Engineer: The target is a head-tail connector protein from an uncultured Alistipes species, possibly just one domain of it: MMETPTPAFVTLTQLKRQCNVDYDDDDETLLAMGAAAEDTVIRMTNRPVAELVEAGDGRLPASLAQAVLILAGGFYAKREPDATLADVEWLIRPWQAI

The starting design is an 84-residue minibinder: SIEEEVRKLAEEAWNFMMDLVKKGATEDDLKEVEDFVKDKFSPMQVSVILGFFMALVKFPFTEGQLEDLKEAMYEDALIIKRKE

Predicted structure:
Amino acid sequence: MMETPTPAFVTLTQLKRQCNVDYDDDDETLLAMGAAAEDTVIRMTNRPVAELVEAGDGRLPASLAQAVLILAGGFYAKREPDATLADVEWLIRPWQAI
Amino acid sequence: SIEEEVRKLAEEAWNFMMDLVKKGATEDDLKEVEDFVKDKFSPMQVSVILGFFMALVKFPFTEGQLEDLKEAMYEDALIIKRKE
Repeated sequence: MMETPTPAFVTLTQLKRQCNVDYDDDDETLLAMGAAAEDTVIRMTNRPVAELVEAGDGRLPASLAQAVLILAGGFYAKREPDATLADVEWLIRPWQAI
Repeated sequence: SIEEEVRKLAEEAWNFMMDLVKKGATEDDLKEVEDFVKDKFSPMQVSVILGFFMALVKFPFTEGQLEDLKEAMYEDALIIKRKE
């Protein structure tokens, strides 16, 4: 069964707000981009997801969630400046393991 | 309360950063933000705040996105304080 990946932490509402989308046609695309952005940001921390959630007191730290939303907006591309991994690195850095 | 104190300090930091951003701040102004916040916050909180400043100077956010960023900064500053 092939399903659109769904992000574990950011919501469709947050993705729609980030991307300035106010109707449902792109929901599957936004969810896929959110999931891809989550995977990317979490991998950049070089930490297990469980450690990040503990550090955020039961949630993904809010700065990481914002990095996910910004990066997903860049993946949504045509309506925003190109966001790159370097552009969100500063939000991720406090939560990284070296 | 700890929450009230952290939120007050974080609001001051946010307003300072937004004033700079409105005046055309760039990445070159990071030191000025650091100097403003370093005596008010722990090193990890300072790193978080500087991360939000870097996002603010790199992207044209809507007012709704700015509010979301502000609340995210407040939340992380509070969580860090509680764990310290």

How does it sit?

Analyst: Every structure and binding effect here is computed, not observed. The binder mainly uses helices 3 and 4. On helix 3, M44, S47, V48, F52, M54 and A55 cover a largely hydrophobic target surface around W90, L91, P94 and W95, and K58 forms a salt bridge with target D87. In the following loop, F59 and F61 rest against target I70. Helix 4 is more polar: D68 and E75 pair with target R17 and R59, while D76 hydrogen-bonds to target A62 and S63.

Engineer: What happens with V to I at position 6, E to K at position 27 and V to I at position 48?

Analyst: Predicted affinity rises, and this becomes the working design. Positions 6 and 27 make no lasting contact with the target before or after. I48 lies against target P94 and W95, as valine does. Its extra carbon may fill that spot better, but this step cannot separate the edits.

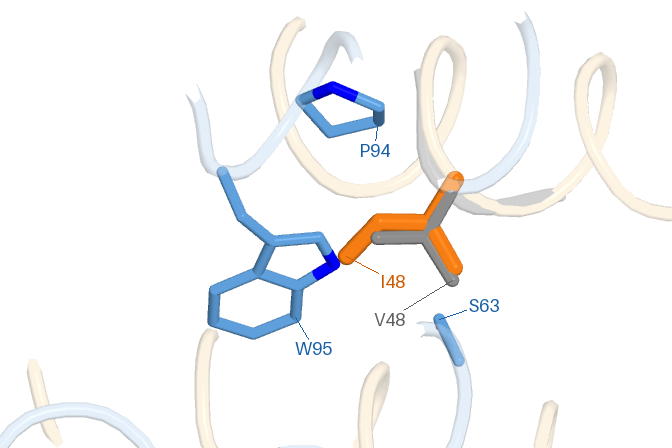
V to I at binder position 48 near target S63, P94 and W95, with the old side chain gray, the new one orange and target residues blue. Each close-up shows one of several predicted models, with close polar atoms joined by dashes; the text follows the consensus of the predictions, so the two can differ.

Engineer: And M to L at position 44, M to G at position 54 and K to N at position 58?

Analyst: The variant ranks lower and has no reliable placement, so its contacts are unknown. In the working design, M44 touches target P94 and W95, M54 covers W90, and K58 pairs with D87. Glycine removes a side chain and tends to destabilize helices, which could contribute.

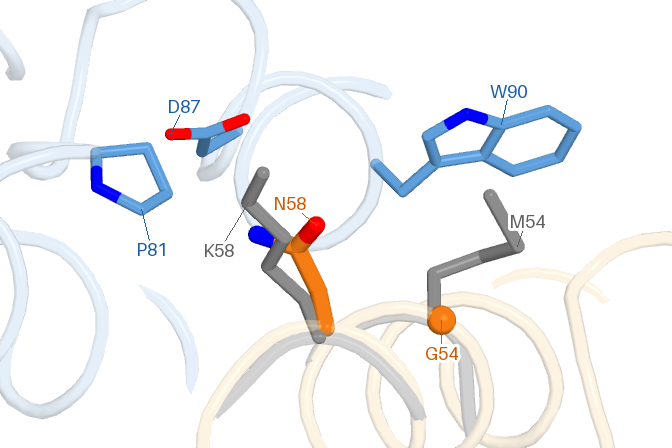
K to N at position 58 and M to G at position 54, overlaid on the earlier pose near target P81, D87 and W90.

Engineer: What about just M to R at position 44?

Analyst: It is predicted to bind much more weakly, with no dependable pose. Methionine offers target P94 and W95 a flexible, nonpolar chain, and a charged group probably suits that patch poorly.

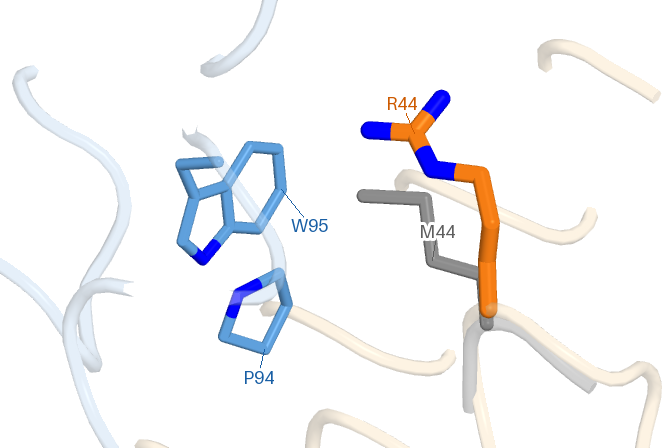
M to R at position 44, beside target P94 and W95.

Engineer: Next are M to A at position 54, A to M at position 72 and I to V at position 79.

Analyst: Predicted affinity falls steeply, and the binder's position becomes uncertain. The edits shorten the side chains facing target W90 and the G56 and D57 region, while adding bulk where A72 sits against target A62 and Q66. Lost contact and crowding are both plausible.

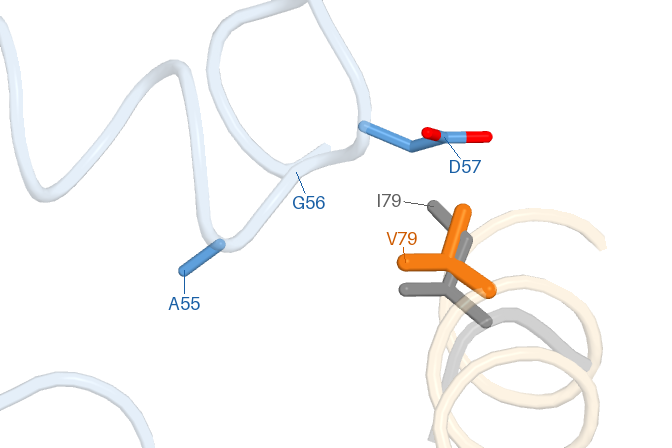
I to V at position 79, near target A55, G56 and D57.

Engineer: How about K to Q at position 58, D to H at position 68 and I to N at position 79?

Analyst: That ranks far lower, without a trustworthy pose. The charges that pair with target D87 and R17 both go, and a polar amide replaces the hydrocarbon against target G56 and D57. Their separate costs are unknown.

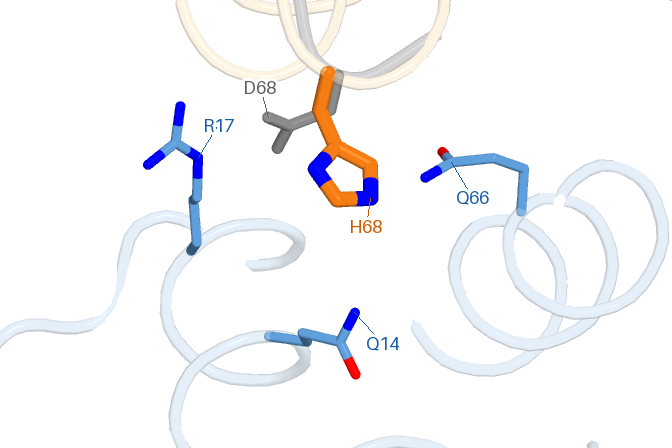
D to H at position 68, overlaid on the earlier pose near target Q14, R17 and Q66.

Engineer: Suppose we take A to S at position 55, K to R at position 58 and D to N at position 76.

Analyst: The design is predicted to bind much worse and cannot be placed reliably. Binder A55 only grazes target I70 and L91, and arginine retains the charge at 58. D76, though, hydrogen-bonds to the target's backbone at A62 and S63, and to the S63 side chain. Asparagine accepts such bonds less well, making it a suspect.

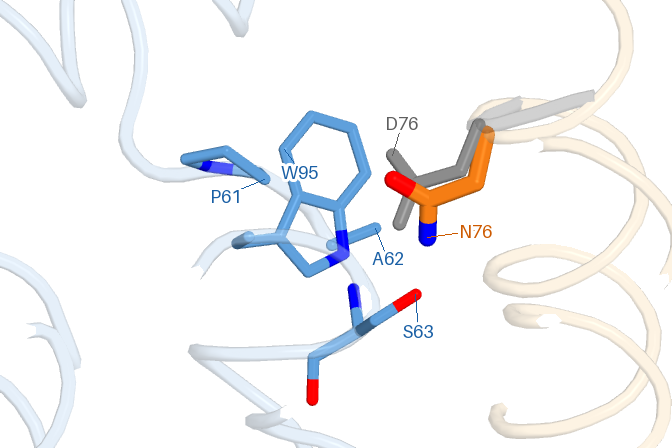
D to N at position 76, overlaid on the earlier pose near target P61, A62, S63 and W95.

Engineer: What do F to Y at position 52 and I to E at position 79 do?

Analyst: Predicted affinity drops sharply, leaving the pose unresolved. F52 lies against target S63 and L91, where an added hydroxyl may be awkward to bury. Glutamate at 79 could also be repelled by target D57, which the isoleucine touches.

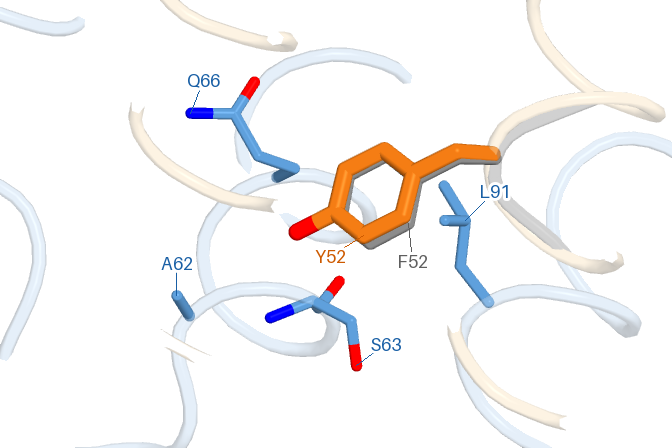
F to Y at position 52, near target A62, S63, Q66 and L91.

Engineer: And K to R at position 58 with L to A at position 69?

Analyst: This pair ranks lower, with no reliable pose. Arginine could in principle still pair with target D87, though its shape differs. Alanine probably gives up some of leucine's contact with target Q66. Either could matter.

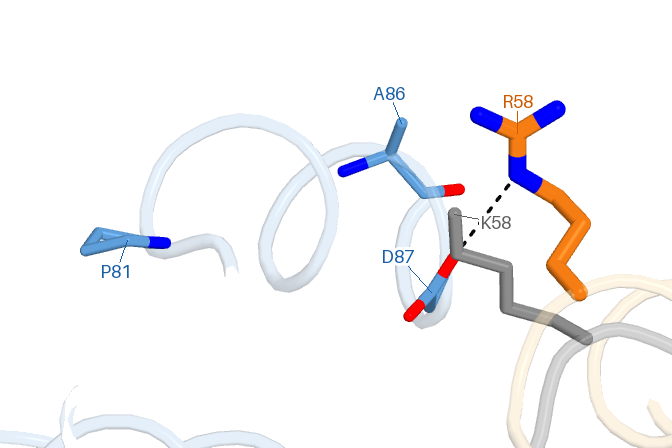
K to R at position 58, near target P81, A86 and D87.

Engineer: Consider F to E at position 52, D to S at position 76 and K to R at position 83.

Analyst: The variant is predicted to bind far more weakly, and its placement is uncertain. A charge replaces the ring against target L91, and serine may be too short to reproduce D76's hydrogen bonds. The edit at 83 is milder, keeping the charge that pairs with target D57.

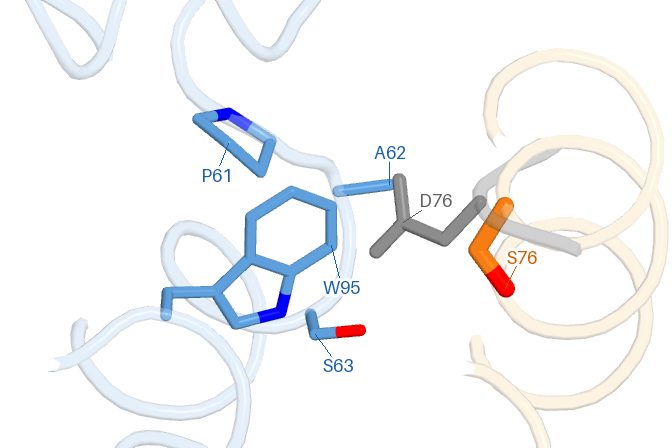
D to S at position 76, overlaid on the earlier pose near target P61, A62, S63 and W95.

Engineer: What about A to P at position 55 and F to I at position 59?

Analyst: The design is predicted to bind more tightly, and both edits enter the working design. Alanine only brushes target I70 and L91, whereas proline settles against L91. Isoleucine keeps phenylalanine's contact with target D87 but loses I70 and A83. Proline often disrupts helices, but near the end of helix 3 it may be accommodated. Neither edit can take the credit alone.

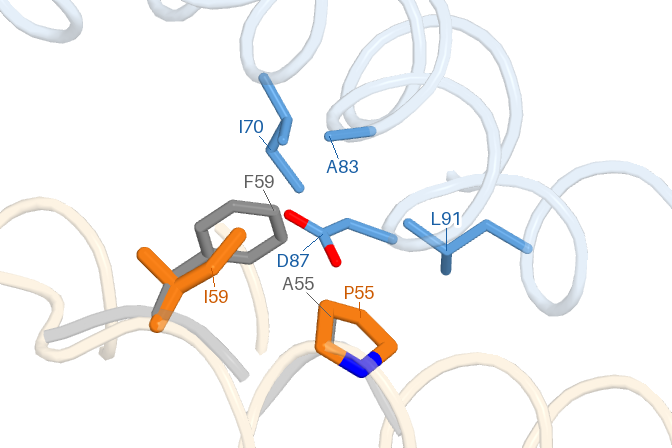
F to I at position 59 and A to P at position 55, near target I70, A83, D87 and L91.

Engineer: Then M to Q at position 54?

Analyst: Predicted affinity falls. Glutamine still reaches target W90, but binder I59 loses its contact with D87. Methionine's nonpolar chain probably suits the tryptophan ring better than an amide of similar length.

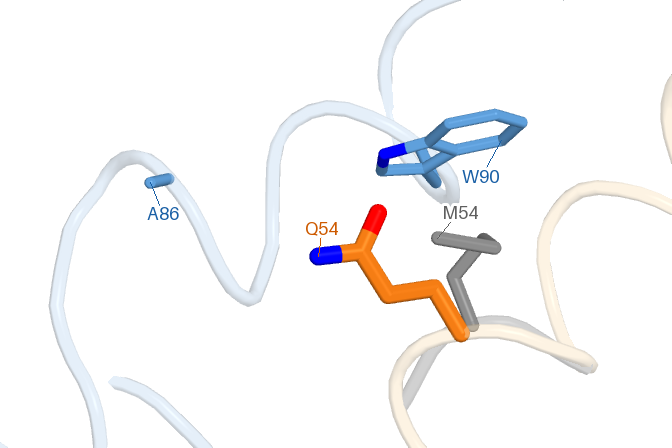
M to Q at position 54, beside target A86 and W90.

Engineer: How do K to Y at position 58, A to K at position 72 and I to V at position 79 fare?

Analyst: They rank far lower, with no dependable pose. Tyrosine cannot keep the salt bridge to target D87, valine shortens the side chain at G56, and lysine needs more room beside A62. As with methionine at 72, crowding is possible but not isolated.

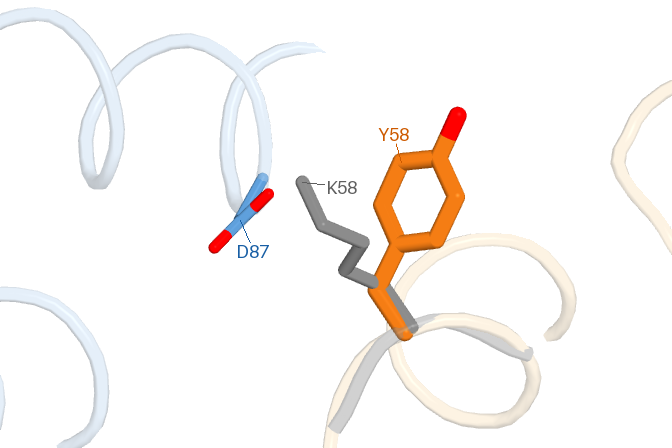
K to Y at position 58, overlaid on the earlier pose beside target D87.

Engineer: Now I to Q at position 48, F to Y at position 52 and P to V at position 55.

Analyst: This is predicted to bind much worse, although each new residue keeps its target neighbors: P94 and W95 for Q48, S63 and L91 for Y52, and L91 for V55. Elsewhere, binder L30 leaves target W90, S47 leaves P94, and K58 loses its salt bridge. Polar groups on this hydrophobic face may unsettle the wider fit.

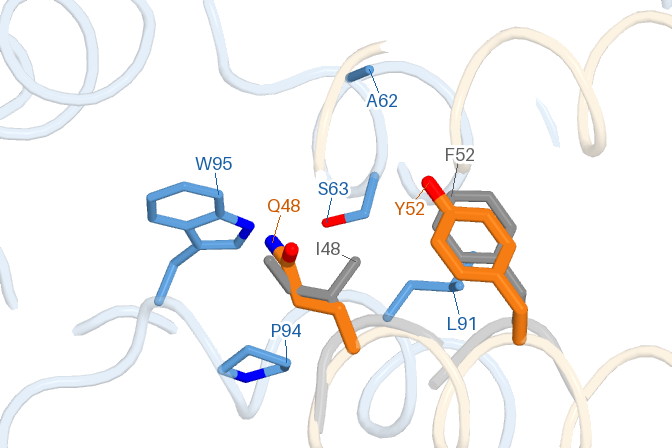
I to Q at position 48 and F to Y at position 52, near target A62, S63, L91, P94 and W95.

Engineer: What does K to N at position 58 do by itself?

Analyst: Predicted affinity rises, and N58 joins the working design. It stays against target D87, exchanging the salt bridge for a hydrogen bond. A shorter side chain may lose less freedom on binding, and exposed salt bridges often contribute little. The earlier loss with N58 involved other edits and a different working design.

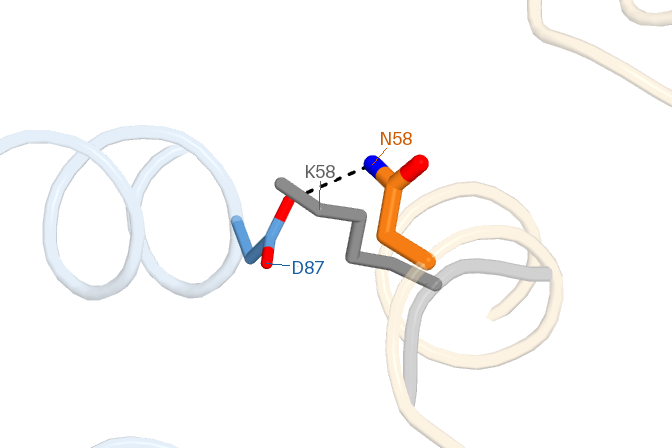
K to N at position 58, beside target D87.

Engineer: And P to R at position 55?

Analyst: It ranks far lower. Arginine contacts target I70 instead of L91, while binder F61 loses I70 and N58 loses D87 entirely. The long, charged side chain seems to displace its neighbors.

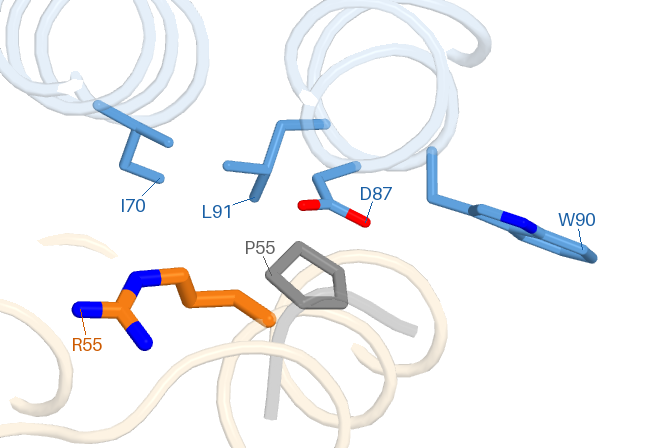
P to R at position 55, near target I70, D87, W90 and L91.

Engineer: What about M to Q at position 44, D to E at position 68 and E to L at position 75?

Analyst: The variant is predicted to bind more weakly. E68 preserves the salt bridge with target R17, but Q44 no longer holds against P94 and W95. L75 gives up the salt bridge with target R59 and only skims A62. Those losses are the likelier causes.

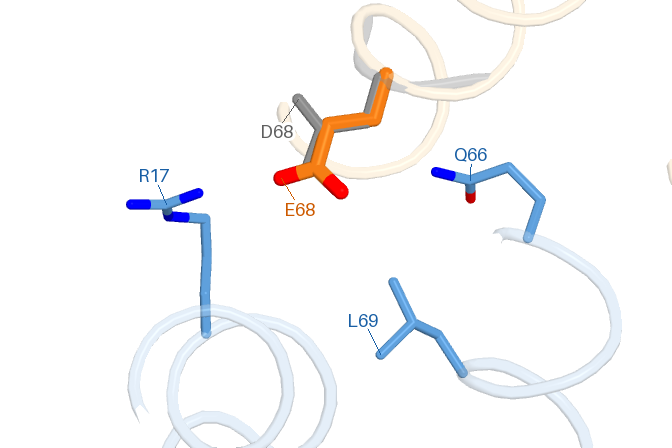
D to E at position 68, near target R17, Q66 and L69.

Engineer: And I to V at position 48 with N to K at position 58?

Analyst: Restoring these starting residues lowers predicted affinity. V48 still touches target P94 and W95, and K58 regains its salt bridge with D87, but binder M44 loses P94. That fits the earlier gain from N58, though valine's share is unclear.

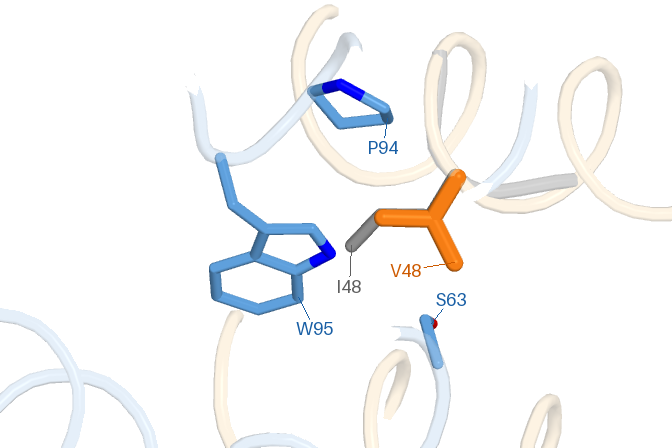
I to V at position 48, near target S63, P94 and W95.

Engineer: Which design ranks highest overall?

Analyst: The working design, carrying I6, K27, I48, P55, N58 and I59: SIEEEIRKLAEEAWNFMMDLVKKGATKDDLKEVEDFVKDKFSPMQVSIILGFFMPLVNIPFTEGQLEDLKEAMYEDALIIKRKE

It is predicted to bind far better than the start, and its interface is modelled with confidence.

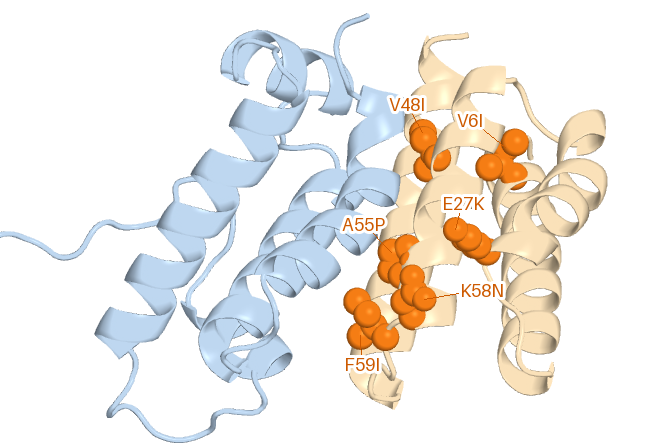
The whole final complex, with the target pale blue, the binder pale orange and side chains that differ from the start as orange spheres.

Engineer: So what does this target want from a binder?

Analyst: The predictions favor nonpolar side chains over target W90, L91, P94 and W95: methionine at binder positions 44 and 54, isoleucine at 48, phenylalanine at 52 and compact proline at 55, here alongside I59. At 58, asparagine's hydrogen bond to target D87 is preferred to lysine's salt bridge.

On helix 4, they favor keeping acids at 68 and 75 for target R17 and R59, D76 for the A62 and S63 backbone, a small residue at 72 and hydrophobic ones at 69 and 79. That evidence is less direct, since those positions change only in combination. The clearest things to avoid are arginine at 44 or 55 and glutamine at 54, each of which lowers predicted affinity on its own.